# Shaping a nanobody against an AraC/XylS-type helix-turn-helix protein

A methionine stands on one of the target's helices, amid leucines and a border of polar and charged side chains. This is the site of interest on an HTH AraC/XylS-type domain-containing protein from Flavobacteriaceae, and the binder is a nanobody (VHH).

Target sequence: MIKKGIKEHKVTLTPEDIQIIRDVHDMIINNLDKDLPTLQDLARQKGTNEYKLKYGFKQIYGTTIFRFLIRERLRMARTLIQHSSLTIKQIIQMTGFKSKTHFSRAFKDKYGMSPTDLRL

Starting nanobody: QVQLVETGGGSVQAGDSLTLSCAASERNLLNRFVGWYRQVPGKEREPVAALSRNGASTNYADSVEGRFTISRDNAKNTMYLRMSSLKPEDTAVYYCAALSLTSSGEWLLYWGQGTQVTVSS

Folding the sequences together gives this model.
Amino acid sequence: MIKKGIKEHKVTLTPEDIQIIRDVHDMIINNLDKDLPTLQDLARQKGTNEYKLKYGFKQIYGTTIFRFLIRERLRMARTLIQHSSLTIKQIIQMTGFKSKTHFSRAFKDKYGMSPTDLRL
Amino acid sequence: QVQLVETGGGSVQAGDSLTLSCAASERNLLNRFVGWYRQVPGKEREPVAALSRNGASTNYADSVEGRFTISRDNAKNTMYLRMSSLKPEDTAVYYCAALSLTSSGEWLLYWGQGTQVTVSS
């Protein structure tokens, strides 16, 4: 009730636009360990524009492309921490994070504990 | 259903070579993180070798580096562990593992059933 007025950036999407955005989502999931192309390059590769891609993705998936990538990398890392014997260094490398500092901060922000603490 | 099947285990002499294979029932399963683990009875399962997507990043346990090679053949949907200069301490059950995203949105680590490798002095 009191959360009315949250501003959303609505974009009109054709069925073709929606499929392109779903293809981007799937591409991210299938390539979590790789650098994400720039928004410009990704829009060109998929035959769309940056506006539709940026705001369309957020409209369909409720988050930005970059936040989605980080979220899924962290979720994959959590599984590896809990169920593999890989070192934290190995997991960082395999999930596409560029630094231990960034990984540890993002992981703690999302899960409330450090990667090492989860392994307990 | 997702299945991983190891083959190629057996009994060999110290110094011999052996190649393990891991076939996956789903093509996308081996497109992401894949790895080999081993377990000696009474010990925890330990990582041996791991391969990122496209084979660009490999990681090996110190005890096997230089002797073991992980590789992947996407056309055959199969992962390999080539083991050379085998030692008695390499005796273990070897498991392949793959990380995949379920339809419910969870990342799961899938395991094979294991294949025994025994290295005699």

All structures and changes in binding described here come from computation, with nothing measured. Each design adds substitutions to the template, meaning the best design so far. Residues are numbered sequentially along each chain, not by an antibody scheme.

## Design 1

What does p.Trp107Ser + p.Leu108Asn do in CDR3?

Computed binding drops sharply. In the template, Trp107 lies against target Leu32, Arg75 and Met76, hydrogen-bonds to Glu72 and makes a backbone hydrogen bond to Thr79, which the binder's Leu108 only grazes. The variant cannot be placed reliably. Losing the large indole ring is the likely cause, though the two substitutions are not separated.

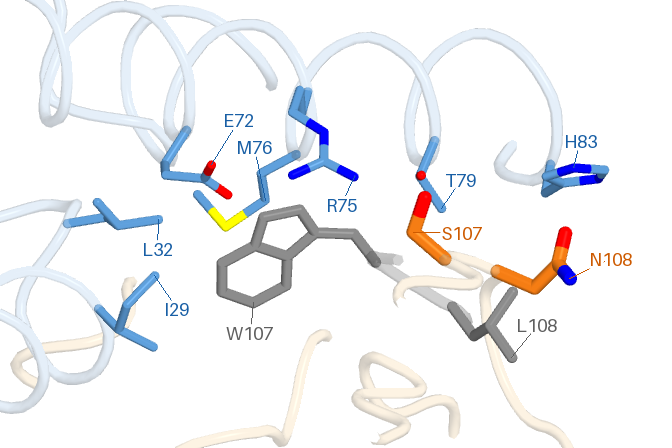
The p.Trp107Ser + p.Leu108Asn variant is overlaid on the template's pose near target Leu32, Glu72, Arg75, Met76 and Thr79, with old side chains gray, new ones orange and target residues blue. Only one of the repeated predictions is pictured each time, with dashes for its possible hydrogen bonds; a bond that most other predictions lack is treated as absent in the text.

## Design 2

How does the nanobody fare with two new acids, p.Asn54Asp + p.Leu109Glu?

Its computed binding goes far down, and no dependable complex emerges. Asn54 in CDR2 only brushes target Lys34 in the template, while Leu109 in CDR3 rests on target His83 and Ser84. Partly burying a charge in the leucine's place may be costly, but the aspartate could also contribute.

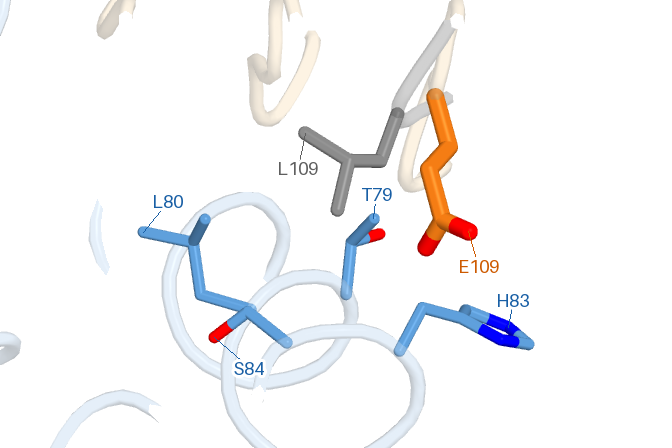
The p.Leu109Glu substitution is laid onto the template's pose beside target Leu80, His83 and Ser84.

## Design 3

What comes of exchanging aromatic rings with p.Trp107Tyr?

Computed binding holds about level, and the template keeps tryptophan. Tyrosine preserves the packing against target Leu32, Arg75 and Met76 and the hydrogen bonds to Glu72 and Thr79, and it also leans on Thr79. A large ring bearing a hydrogen-bond donor seems to be what suits this spot.

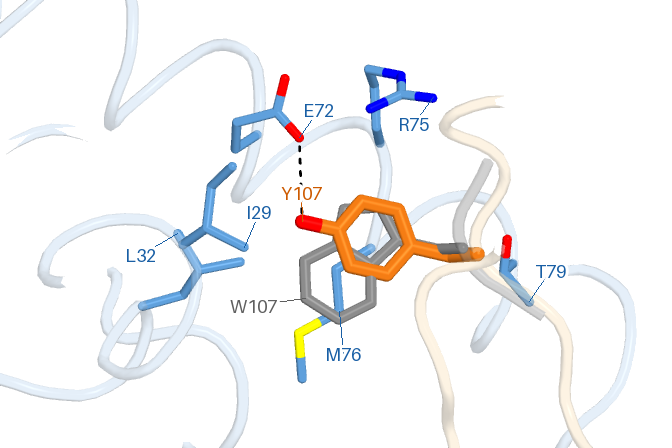
Target Leu32, Glu72, Arg75, Met76 and Thr79 are drawn around p.Trp107Tyr.

## Design 4

Where does p.Gly105Tyr + p.Trp107His + p.Leu108Ser lead?

It leads to a steep fall in computed binding, with no trustworthy pose. The template's Gly105 hydrogen-bonds through its backbone to target Arg75, and tyrosine may constrain that part of CDR3. Histidine may also be too small and polar to stand in for Trp107. With Leu108 changed too, the cause stays uncertain.

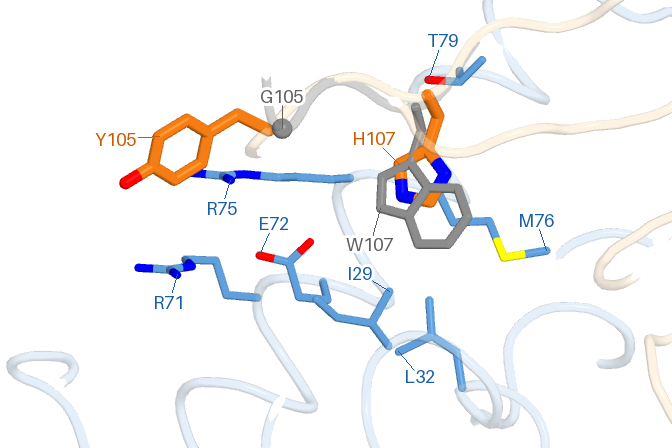
The p.Gly105Tyr + p.Trp107His substitutions appear with target Glu72, Arg75, Met76 and Thr79.

## Design 5

What happens when CDR1 takes p.Arg32Asn + p.Phe33Gly?

Computed binding goes down heavily, and the nanobody's position becomes uncertain. The template's Arg32 touches and hydrogen-bonds to target Asn30, while its Phe33 sits against target Leu80, Leu86 and Met94. From this design alone, either loss could be responsible.

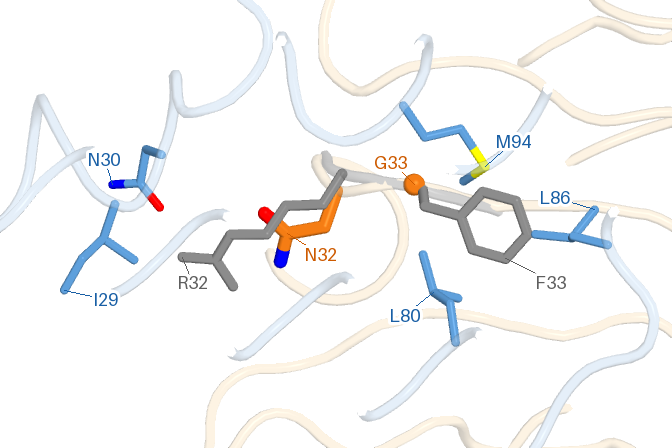
The p.Arg32Asn + p.Phe33Gly pair is shown with target Asn30, Leu80, Leu86 and Met94.

## Design 6

What does p.Phe33Gly do by itself?

It sends computed binding far down, again without a reliable pose. Glycine has no side chain to cover target Leu80, Leu86 and Met94, and it may loosen the loop as well. The phenyl ring appears to be a hydrophobic anchor.

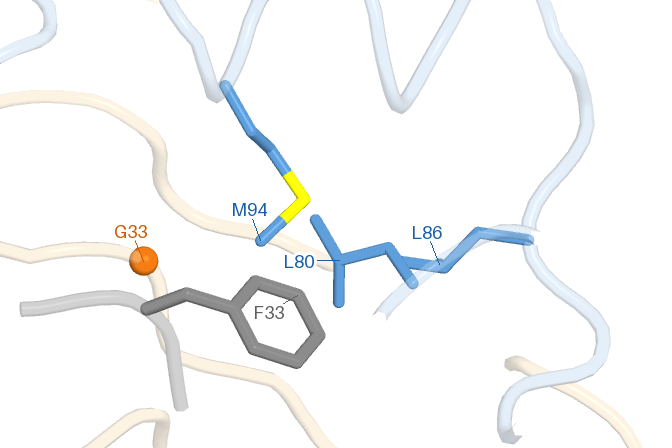
Target Leu80, Leu86 and Met94 are shown beside p.Phe33Gly.

## Design 7

And p.Arg32Asn by itself?

Computed binding goes up, and this becomes the template. Asparagine gives up the hydrogen bond to target Asn30 and only skims that residue and Ile29. Elsewhere, framework Pro47 gains contact with target Leu86, while binder Arg53 loses both a hydrogen bond to target Asn31 and its closeness to the like-charged target Lys34. Better packing and less repulsion may outweigh the lost bonds. In design 5, the glycine masks this benefit.

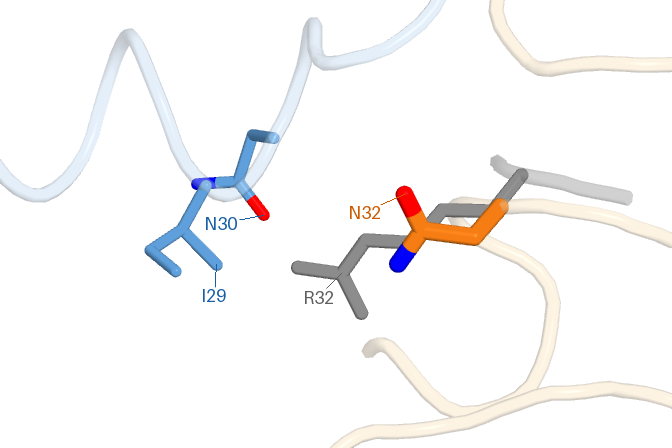
The p.Arg32Asn substitution is drawn with target Ile29 and Asn30.

## Design 8

What is the effect of p.Asn54Ser + p.Leu99Ile?

Computed binding rises greatly, and both substitutions join the template. In CDR2, Asn54 by now hydrogen-bonds to target Asn31 and touches Lys34; serine instead makes a backbone hydrogen bond to target Asp33. In CDR3, isoleucine meets the same target residues as leucine: Met76, Thr79 and Leu80. The new bond or isoleucine's differently branched shape could explain the gain, but neither is tested alone.

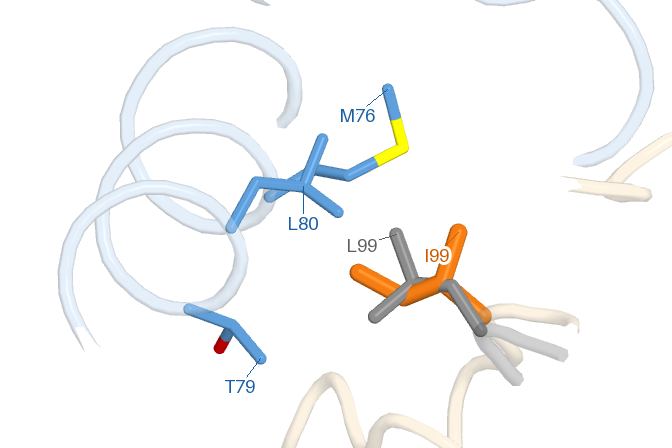
Target Met76, Thr79 and Leu80 accompany p.Leu99Ile.

## Design 9

How does a charge in CDR3, p.Leu108Glu, play out?

Computed binding hardly moves, so leucine stays. Both side chains make only glancing contact with target Thr79, which probably explains the tolerance. A salt bridge forms between binder Glu106 and target Arg75 without evident benefit.

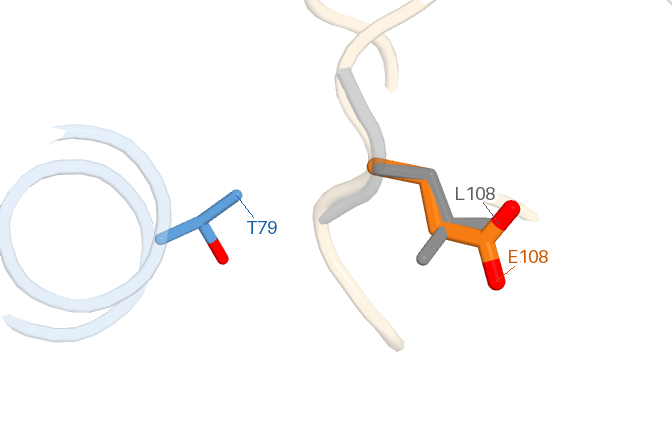
The p.Leu108Glu substitution is seen beside target Thr79.

## Design 10

What follows from p.Ile99Tyr + p.Gly105Thr?

A large drop in computed binding follows. Tyrosine keeps target Leu80 and reaches Ser84 but leaves Met76 and Thr79, while threonine still hydrogen-bonds to target Arg75. Although CDR2 gains contacts, framework Tyr37 loses target Ser84 and binder Leu101 loses target Ile29. The new ring may be too bulky, though replacing glycine could also strain the loop.

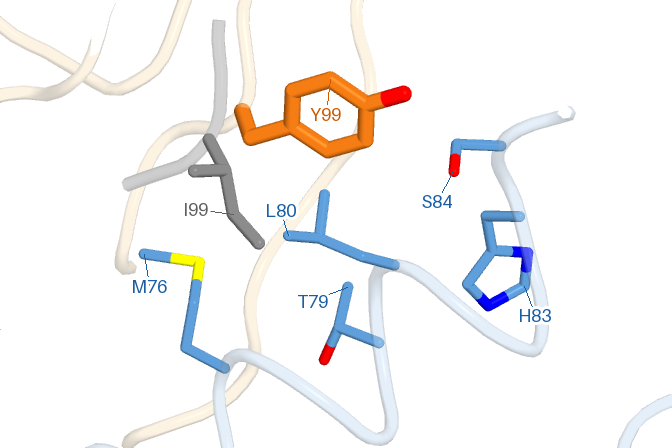
The p.Ile99Tyr substitution is shown among target Met76, Thr79, Leu80 and Ser84.

## Design 11

What does a larger, nonpolar side chain bring in p.Ser54Leu?

Computed binding is essentially unchanged, and the template retains serine. The backbone hydrogen bond to target Asp33 gives way to a faint touch. That bond therefore seems dispensable, and is unlikely to explain the gain in design 8 by itself.

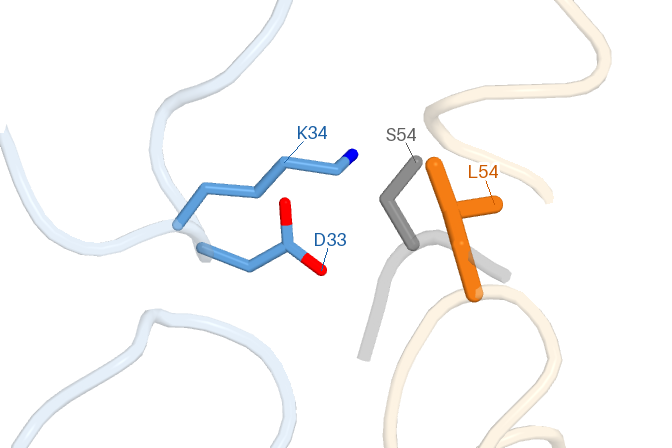
Target Asp33 and Lys34 are drawn next to p.Ser54Leu.

## Design 12

How does p.Asn31Leu + p.Gly105Gln + p.Trp107Ile compare with the template?

Computed binding goes down, and the nanobody shifts on the target. Isoleucine rests only on target Thr79, lacking tryptophan's hydrogen bonds and its reach across Ile29, Leu32, Arg75 and Met76. Glutamine loses the backbone bond to target Arg75, and leucine loses a light touch on target Asn30. The missing ring is a plausible main cause, though it is not isolated.

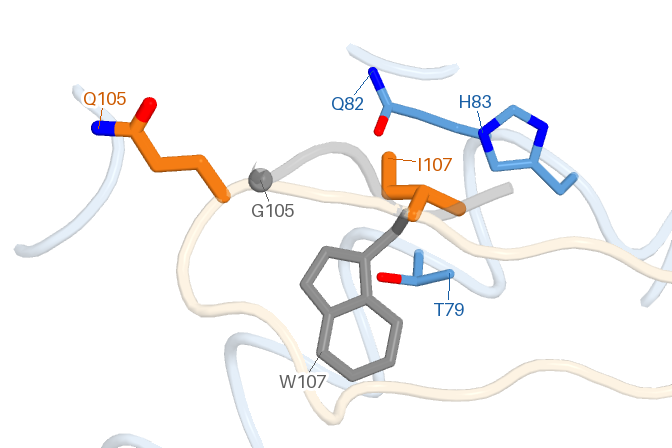
The p.Gly105Gln + p.Trp107Ile substitutions appear near target Thr79, Gln82 and His83, with the template laid onto the new pose.

## Design 13

What does p.Ser52Asn change in CDR2?

Computed binding stays much the same, and the substitution is not kept. Serine scarcely reaches target Met94, whereas asparagine lies against Met94 and Asp33 and hydrogen-bonds to the latter. The added contacts do not explain the flat result.

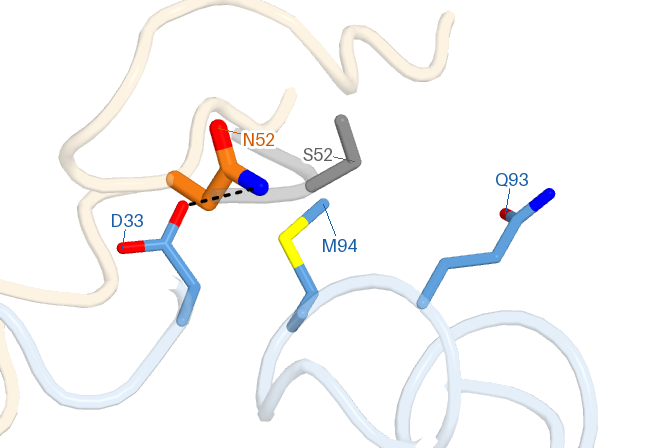
With the template overlaid on the new pose, p.Ser52Asn is shown by target Asp33, Gln93 and Met94.

## Design 14

What results from p.Asn32Asp + p.Val34Pro in CDR1?

Computed binding falls a long way. Aspartate trades a slight contact with target Ile29 for one with Asn30, and proline loses valine's packing against target Met94. Binder Arg53 gains a hydrogen bond to target Asn30, but framework Tyr37 lets go of target Ser84. Proline may distort the backbone beside the Phe33 anchor, although the new charge cannot be ruled out.

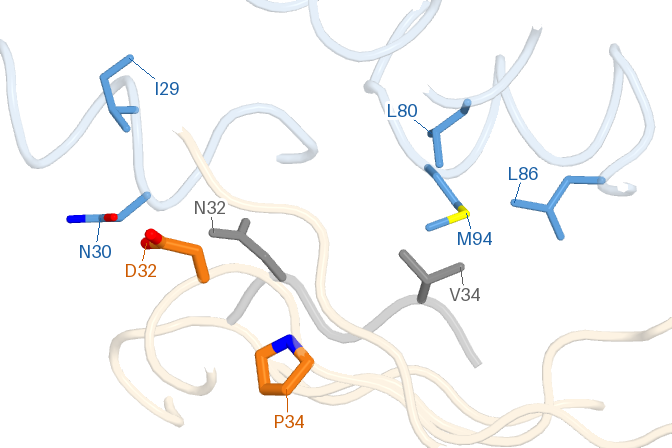
Target Ile29, Asn30 and Met94 are drawn with p.Asn32Asp + p.Val34Pro.

## Design 15

What does p.Leu30Asn + p.Asn31Leu + p.Leu109Phe do?

Computed binding goes up, and all three substitutions are carried forward. Neither new CDR1 residue holds a lasting contact with the target. Phenylalanine keeps leucine's contacts with target His83 and Ser84 and adds Leu80. In CDR2, Ser54 gains a backbone-to-backbone hydrogen bond with target Asn30 and contact with target Asn31, while binder Ala56 meets target Lys34. The ring's wider coverage is a reasonable explanation, but CDR1 may help indirectly.

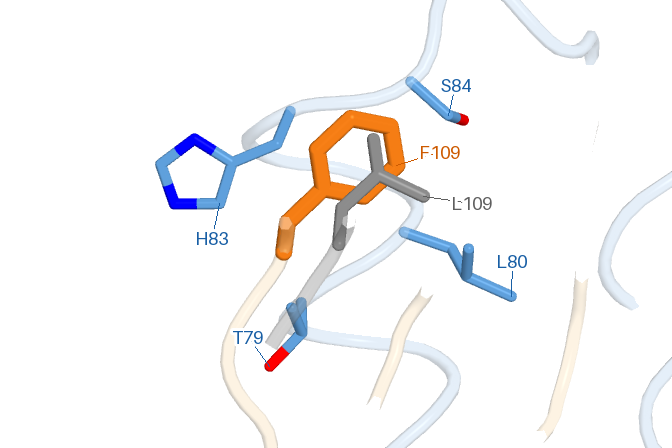
The p.Leu109Phe substitution is shown with target Leu80, His83 and Ser84.

## The resulting nanobody

Design 15 is the best overall, with a confidently modelled interface and computed binding far above that of the start. It carries p.Leu30Asn + p.Asn31Leu + p.Arg32Asn + p.Asn54Ser + p.Leu99Ile + p.Leu109Phe.

Final sequence: QVQLVETGGGSVQAGDSLTLSCAASERNLNLNFVGWYRQVPGKEREPVAALSRSGASTNYADSVEGRFTISRDNAKNTMYLRMSSLKPEDTAVYYCAAISLTSSGEWLFYWGQGTQVTVSS

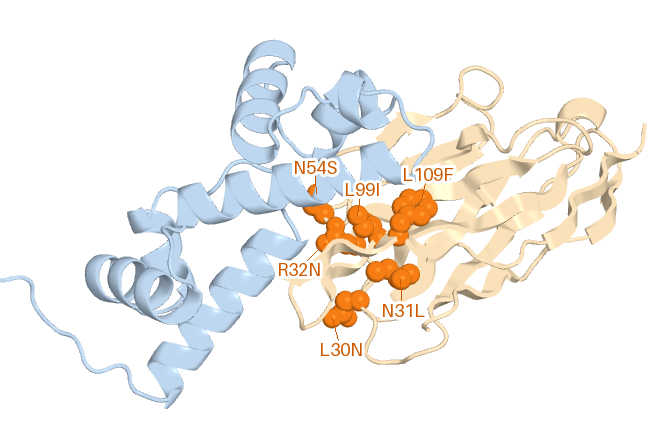
The whole complex shows the target in pale blue and the nanobody in pale orange, with side chains that differ from the start as orange spheres.

## What does this target want from a binder?

The predictions favor aromatic and aliphatic side chains over the target's hydrophobic patch. Binder Phe33 covers target Met76, Leu80, Leu86 and Met94. At binder position 107, tryptophan or tyrosine supplies broad packing and a hydrogen bond to target Glu72. Isoleucine at 99 and phenylalanine at 109 complete this face of the nanobody, though each arrives with other substitutions.

Along the polar edge, the predictions prefer asparagine to arginine at binder position 32, and CDR2 serines hydrogen-bond to target Asp33. Binder positions 52, 54 and 108 tolerate the single substitutions tried, where an extra polar contact does not by itself raise computed binding.

The clearest thing to avoid is stripping the ring from Phe33. On the weaker evidence of combined substitutions, the predictions also disfavor a binder with smaller residues at 107, tyrosine at 99, an acid at 109, proline at 34 or a replacement for Gly105.